Researcher: The target is the sulfurtransferase TusA: MHIDKEIDTSGLNCPLPILKAKKALNEMSSGQVLKVTATDPGAWRDFEAFARQTGNDLLMQEKTETAFVFALKRR

The starting nanobody, numbered sequentially rather than by an antibody scheme, is: EVQLLESGGGEVQPGGSLRLSCAASGFTFDYYHMSWYRQAPGKQREWVSTIGTDGYTFYAESVKGRFTISRDNAKNTLYLQMSSLRAEDTAVYYCARMPGDLPDPTHPDDFVWGQGTLVTVKP

Co-folded model of the target and the binder:
Amino acid sequence: MHIDKEIDTSGLNCPLPILKAKKALNEMSSGQVLKVTATDPGAWRDFEAFARQTGNDLLMQEKTETAFVFALKRR
Amino acid sequence: EVQLLESGGGEVQPGGSLRLSCAASGFTFDYYHMSWYRQAPGKQREWVSTIGTDGYTFYAESVKGRFTISRDNAKNTLYLQMSSLRAEDTAVYYCARMPGDLPDPTHPDDFVWGQGTLVTVKP
Repeated sequence: MHIDKEIDTSGLNCPLPILKAKKALNEMSSGQVLKVTATDPGAWRDFEAFARQTGNDLLMQEKTETAFVFALKRR
Repeated sequence: EVQLLESGGGEVQPGGSLRLSCAASGFTFDYYHMSWYRQAPGKQREWVSTIGTDGYTFYAESVKGRFTISRDNAKNTLYLQMSSLRAEDTAVYYCARMPGDLPDPTHPDDFVWGQGTLVTVKP
């Protein structure tokens, strides 16, 4: 999977990971992919809701030992 | 001076509705994401909802479908329409100006908080 931009929101709590992801996507072109790292427990469900509400595709949603990792394709 | 002044709290029956307002002053309201938080007795402050500068809205799971956040940038005012209220919604509700895009995203001191308005849902 090709990643066009990557942001790390580790240590930030809801809703800040979503707000930073939204800003990053606004700076990107349609079809580009944003990778987001987050540590907030709420981020798992928040990014699902965000993708659904905004029409961005949630291509990847995984847990690591220390974080959650998401890939969002800008619509 | 940056100020956020909440109003509209009160007592309401279960299933009832209230509309909270937050009058903002001392900053360019249009440039900031705005949020509602709440704090129930004996609990930590929890996030309720956020509305972005472009009108994007986002809700905590516990309030989805019952609460609607909105903003009127011409009046520098943030709103929370609450419906189908339940006892667990009893809390002090706070208006918050969210931090901007910070070089240090773990630094919380860019939050600006209102004084709060009490919502009580009676049995």

Modeller: Every structure and binding effect discussed here is computed, not measured.

Researcher: What does aspartate in place of Pro103, in the binder's CDR3, do?

Modeller: Computed binding goes up sharply. Proline has no lasting target contact, whereas aspartate forms a salt bridge with target Lys23, which binder Asp101 stops touching. Binder Leu102 also gains packing against target Leu19 and a backbone hydrogen bond to Lys20, so the charge pair may settle the loop. Asp103 is kept.

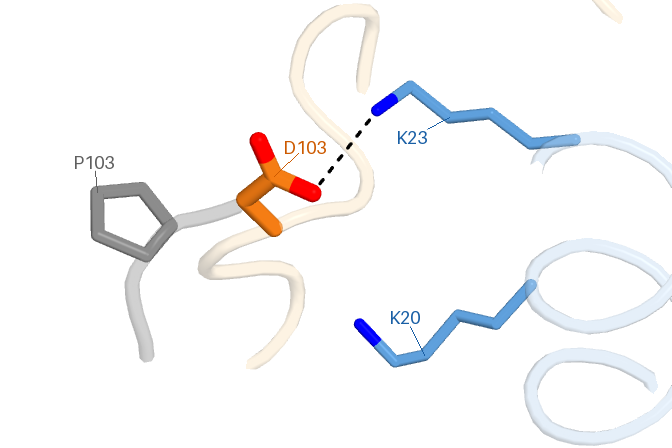
Aspartate (orange) in place of binder Pro103 (gray), with target Lys20 and Lys23 (blue). Throughout, dashed lines are the polar contacts of just the one model drawn; the description keeps to bonds found in a majority of the models.

Researcher: And phenylalanine in place of Ser35, in CDR1?

Modeller: That candidate scores far below the best design so far. Serine only grazes target Pro15. The ring presses against Pro15 and Leu19, but binder Thr50, Phe58 and Met98 all lose Pro15, which suggests crowding.

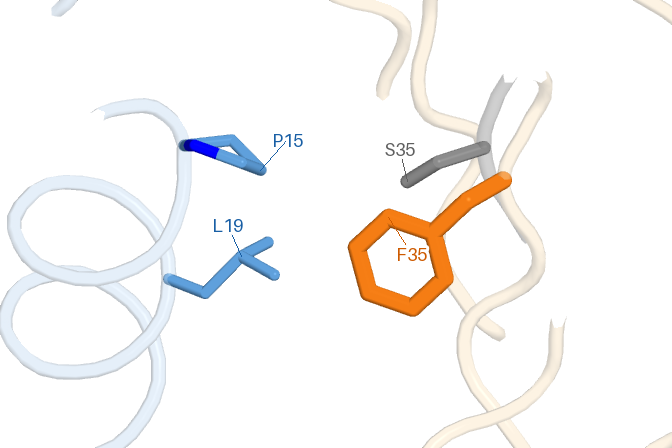
Phenylalanine in place of binder Ser35, with target Pro15 and Leu19.

Researcher: In CDR2, what about isoleucine in place of Asp54 with tryptophan in place of Tyr56?

Modeller: Predicted binding is greatly reduced. Isoleucine gives up the salt bridge to target Lys22. Tryptophan rests on target Leu19 and Lys22, losing tyrosine's contacts with Phe50, Gln53 and Thr54, including a hydrogen bond to Gln53. Either substitution could be responsible.

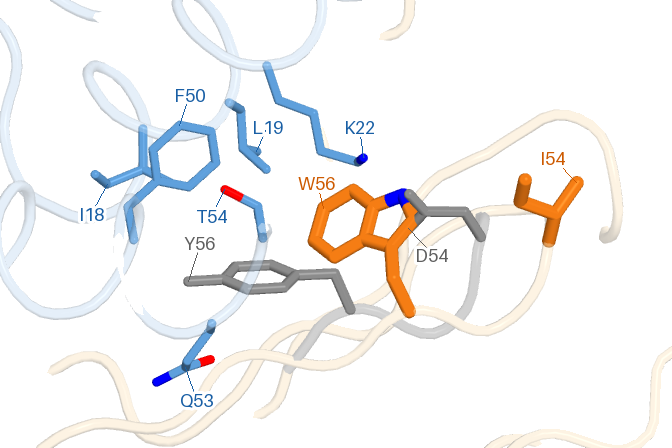
Isoleucine and tryptophan in place of binder Asp54 and Tyr56, with target Leu19, Lys22, Phe50 and Gln53.

Researcher: Methionine in place of CDR2's Thr50, plus tryptophan in place of Asp103?

Modeller: Computed binding goes down steeply. Methionine touches target Pro15 and Leu19, as threonine does. Tryptophan trades the Lys23 salt bridge for target Leu12 and Leu16, and binder Leu102 loses its Leu19 packing and Lys20 hydrogen bond. A disturbed CDR3 is plausible, though the substitutions aren't separated.

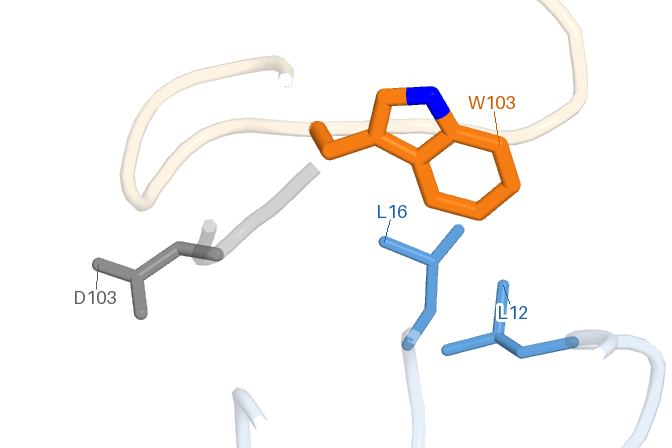
Tryptophan in place of binder Asp103, with target Leu12 and Leu16 and the old binder overlaid on the new pose.

Researcher: How does phenylalanine in place of Leu102, in CDR3, fare?

Modeller: It scores below the best design so far. Leucine lies against target Leu19, Lys20 and Lys23, with a backbone hydrogen bond to Lys20. Phenylalanine keeps only the Lys20 packing, and binder Asp103 loses its salt bridge. The ring seems to fit this helix less well.

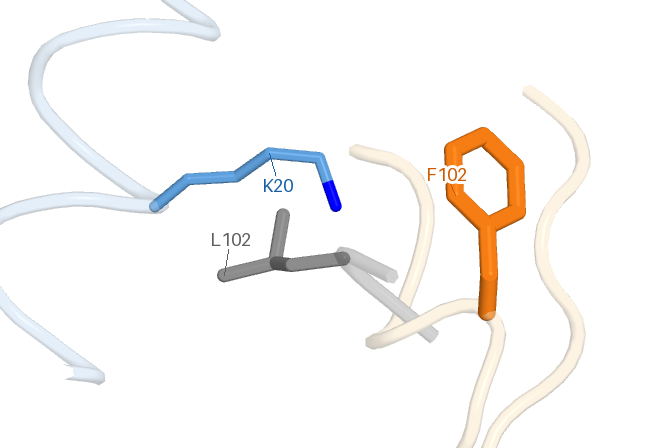
Phenylalanine in place of binder Leu102, with target Lys20 and the old binder overlaid on the new pose.

Researcher: What about glutamine in place of Tyr56?

Modeller: Predicted binding is much reduced. Glutamine keeps target Lys22 but loses Phe50, Gln53 and Thr54. Binder Phe58 picks up Lys22 and Phe50 while leaving Pro15, apparently without making up for the tyrosine ring.

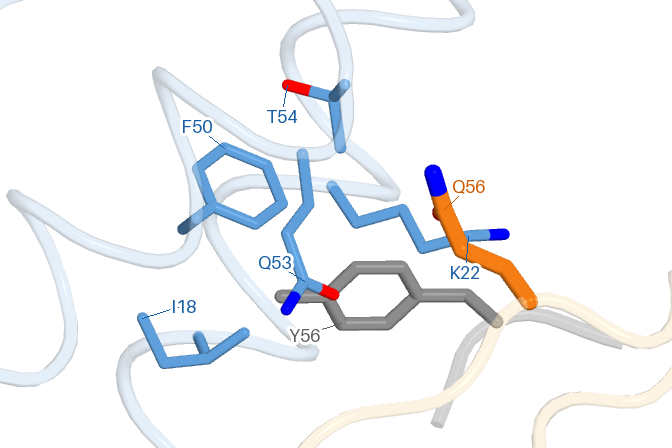
Glutamine in place of binder Tyr56, with target Lys22, Phe50, Gln53 and Thr54.

Researcher: And tryptophan in place of Phe111, in CDR3?

Modeller: Computed binding goes down. Either ring just brushes target Leu16, and binder Met98 gains contact with that leucine, so the contacts don't explain the drop.

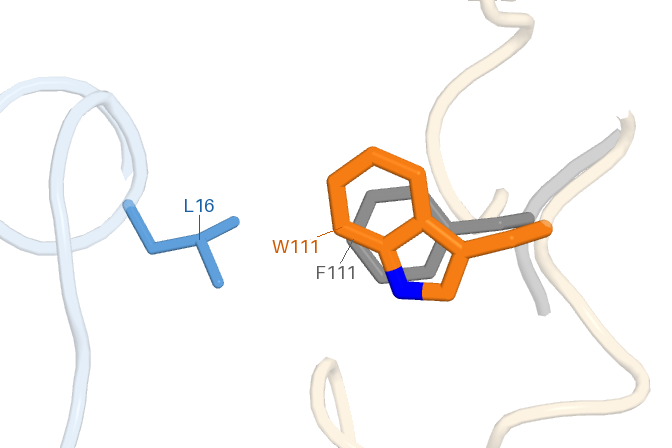
Tryptophan in place of binder Phe111, with target Leu16.

Researcher: Tryptophan in place of Asp54, together with glutamate in place of Tyr56?

Modeller: This candidate scores far below the best design so far. The pair removes a salt bridge to target Lys22 and the tyrosine's broad packing, but the new residues can't be placed reliably, so their contacts are unknown.

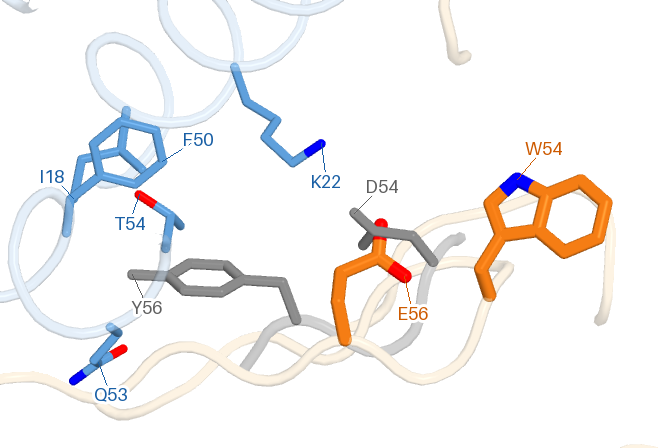
Tryptophan and glutamate in place of binder Asp54 and Tyr56, with target Lys22, Phe50, Gln53 and Thr54.

Researcher: What happens with lysine in place of CDR2's Thr57 and tryptophan in place of Leu102?

Modeller: Predicted binding is reduced. Lysine, like threonine, hardly reaches target Gln53. Tryptophan holds none of leucine's contacts, although binder Pro99 gains target Leu16. Losing leucine is the likelier cause, given the phenylalanine result, but lysine may contribute.

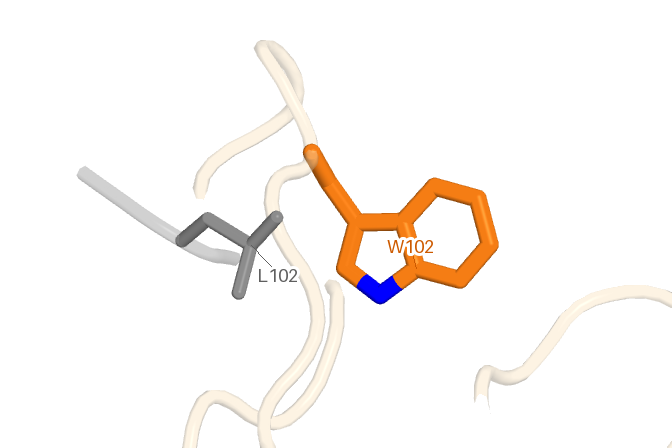
Tryptophan in place of binder Leu102, with the old binder overlaid on the new pose.

Researcher: Aspartate in place of Gly52 in CDR2, with valine in place of Pro105 in CDR3?

Modeller: Predicted binding is improved. Neither old residue touches the target consistently. Aspartate lies against target Lys22 and gives it a second salt bridge, while valine meets hydrophobic target Leu12. Binder Tyr56 lets go of Lys22 and Phe50, and binder Phe58 shifts from Pro15 to Phe50. Both substitutions carry forward, and neither can be credited alone.

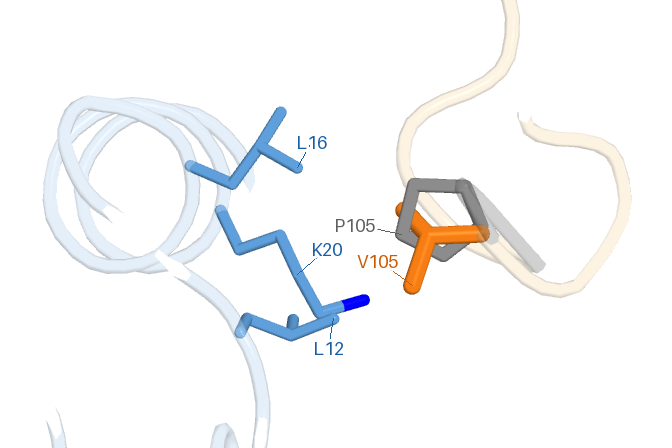
Valine in place of binder Pro105, with target Leu12, Leu16 and Lys20.

Researcher: And aspartate in place of Leu102?

Modeller: Computed binding goes down. Despite the nearby target lysines, aspartate finds no stable partner, losing leucine's contacts with Leu19, Lys20 and Lys23. Binder Asp103 loses its salt bridge and Val105 leaves target Leu12, suggesting that leucine anchors the loop.

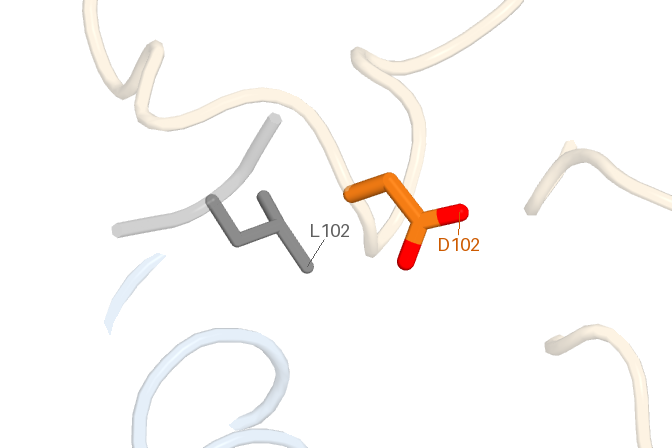
Aspartate in place of binder Leu102, with the old binder overlaid on the new pose.

Researcher: What does tyrosine in place of Thr57 do?

Modeller: Predicted binding is essentially unchanged, so threonine stays. The backbone hydrogen bond to target Gln53 persists, and the ring adds packing there. Binder Val105 gains a backbone hydrogen bond to target Lys20 and yields Leu12 to binder Thr106, while Phe111 loses target Leu16. These shifts may cancel.

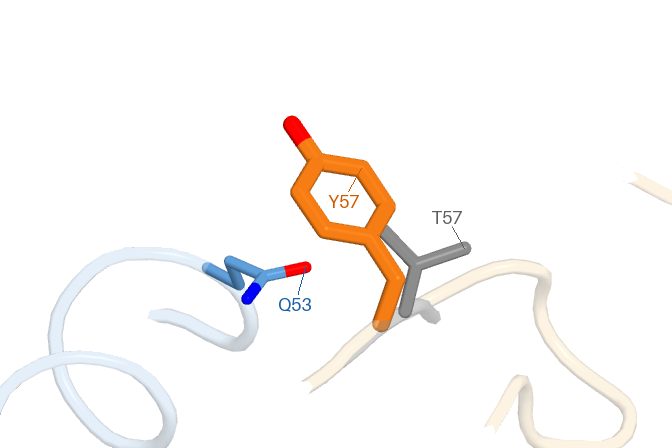
Tyrosine in place of binder Thr57, with target Gln53.

Researcher: Isoleucine in place of Met98, in CDR3?

Modeller: It scores above the best design so far and is kept. Methionine touches target Pro15 and Leu19, isoleucine only Leu19. Binder Val105 and Thr106 shift just as in the previous candidate, which gains nothing overall, so the contacts don't clearly explain this. The shorter, branched side chain may simply fit better.

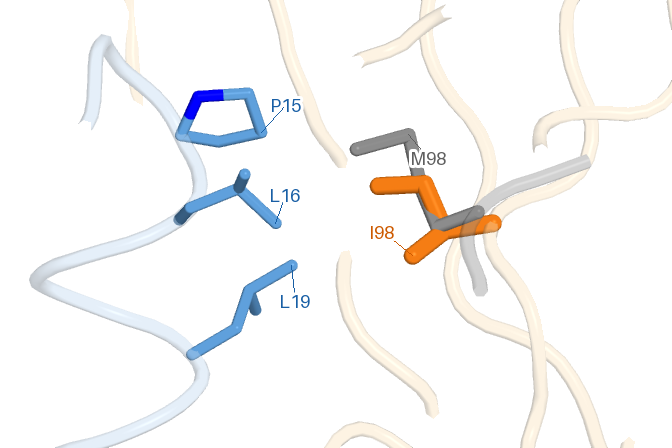
Isoleucine in place of binder Met98, with target Pro15, Leu16 and Leu19.

Researcher: And tyrosine in place of Ile98?

Modeller: Computed binding goes down sharply. Tyrosine reaches target Pro15 and Leu16 as well as Leu19, while binder Phe58 loses target Ala49. Its bulk may shift the interface in a way the extra contacts don't repay.

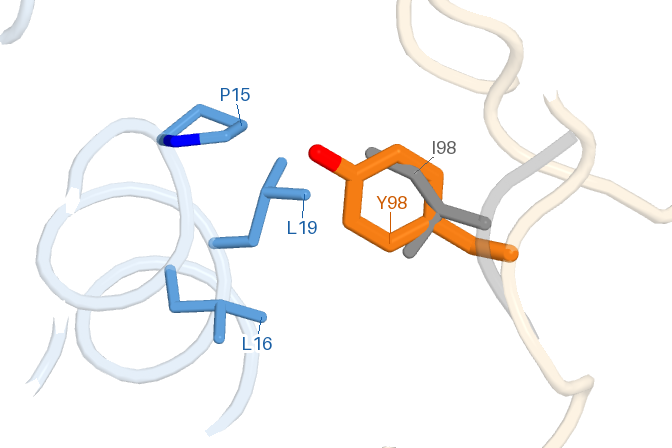
Tyrosine in place of binder Ile98, with target Pro15, Leu16 and Leu19.

Researcher: How about aspartate in place of Tyr56?

Modeller: Predicted binding is greatly reduced. Aspartate forms a salt bridge with target Lys22 but abandons Gln53 and Thr54, and CDR3 loses contacts with target Leu12 and Lys20. That lysine at 22 already has two acidic partners, so a third probably adds little.

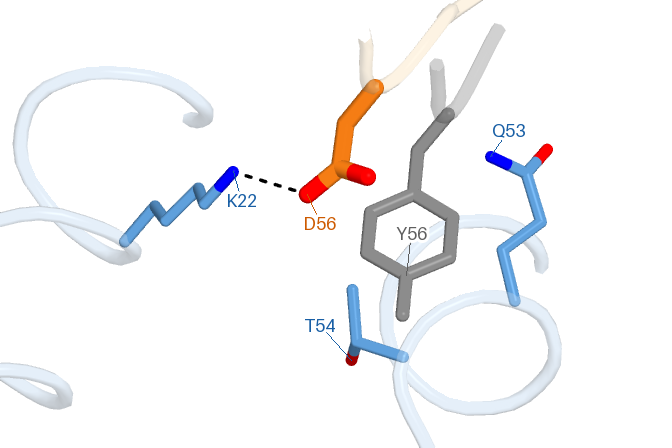
Aspartate in place of binder Tyr56, with target Lys22, Gln53 and Thr54.

Researcher: Alanine in place of Thr57?

Modeller: That scores below the best design so far. The backbone hydrogen bond to target Gln53 survives, but binder Phe58 loses target Ala49. Since tyrosine is tolerated, a side chain larger than alanine may help position this stretch.

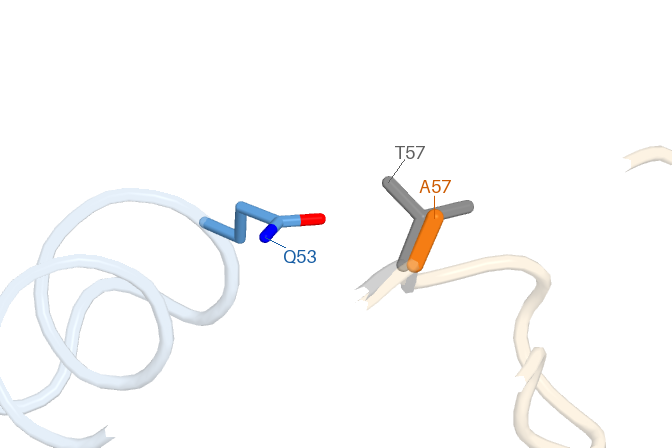
Alanine in place of binder Thr57, with target Gln53.

Researcher: Which design ranks highest overall?

Modeller: The one carrying Asp52, Ile98, Asp103 and Val105, which scores far above the start and has a confidently predicted interface: EVQLLESGGGEVQPGGSLRLSCAASGFTFDYYHMSWYRQAPGKQREWVSTIDTDGYTFYAESVKGRFTISRDNAKNTLYLQMSSLRAEDTAVYYCARIPGDLDDVTHPDDFVWGQGTLVTVKP

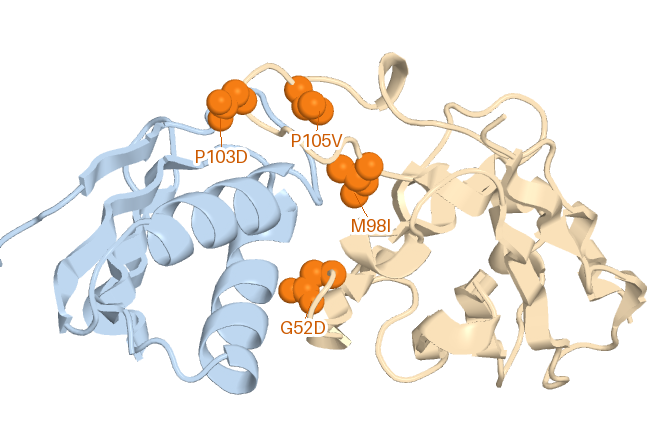
The final complex, with the target pale blue, the binder pale orange and side chains that differ from the start as orange spheres.

Researcher: So what does this target want from a binder?

Modeller: The predictions favor acids facing its helical lysines: binder Asp52 and Asp54 for target Lys22, and Asp103 for Lys23. They favor aliphatic side chains against target Leu19, namely Ile98 and Leu102, with the backbones of Leu102 and Val105 hydrogen-bonding to target Lys20. In CDR2, they favor tyrosine at 56 against target Gln53 and Thr54, and threonine or tyrosine at 57. Binder Phe58 covers target Ile18, Ala49 and Phe50, and framework Trp47 covers Cys14 and Pro15, though neither binder residue is varied.

They argue against replacing Tyr56 or Leu102, even with an acid near a lysine, and against bulky rings at binder positions 35 and 98, tryptophan at 111 and alanine at 57.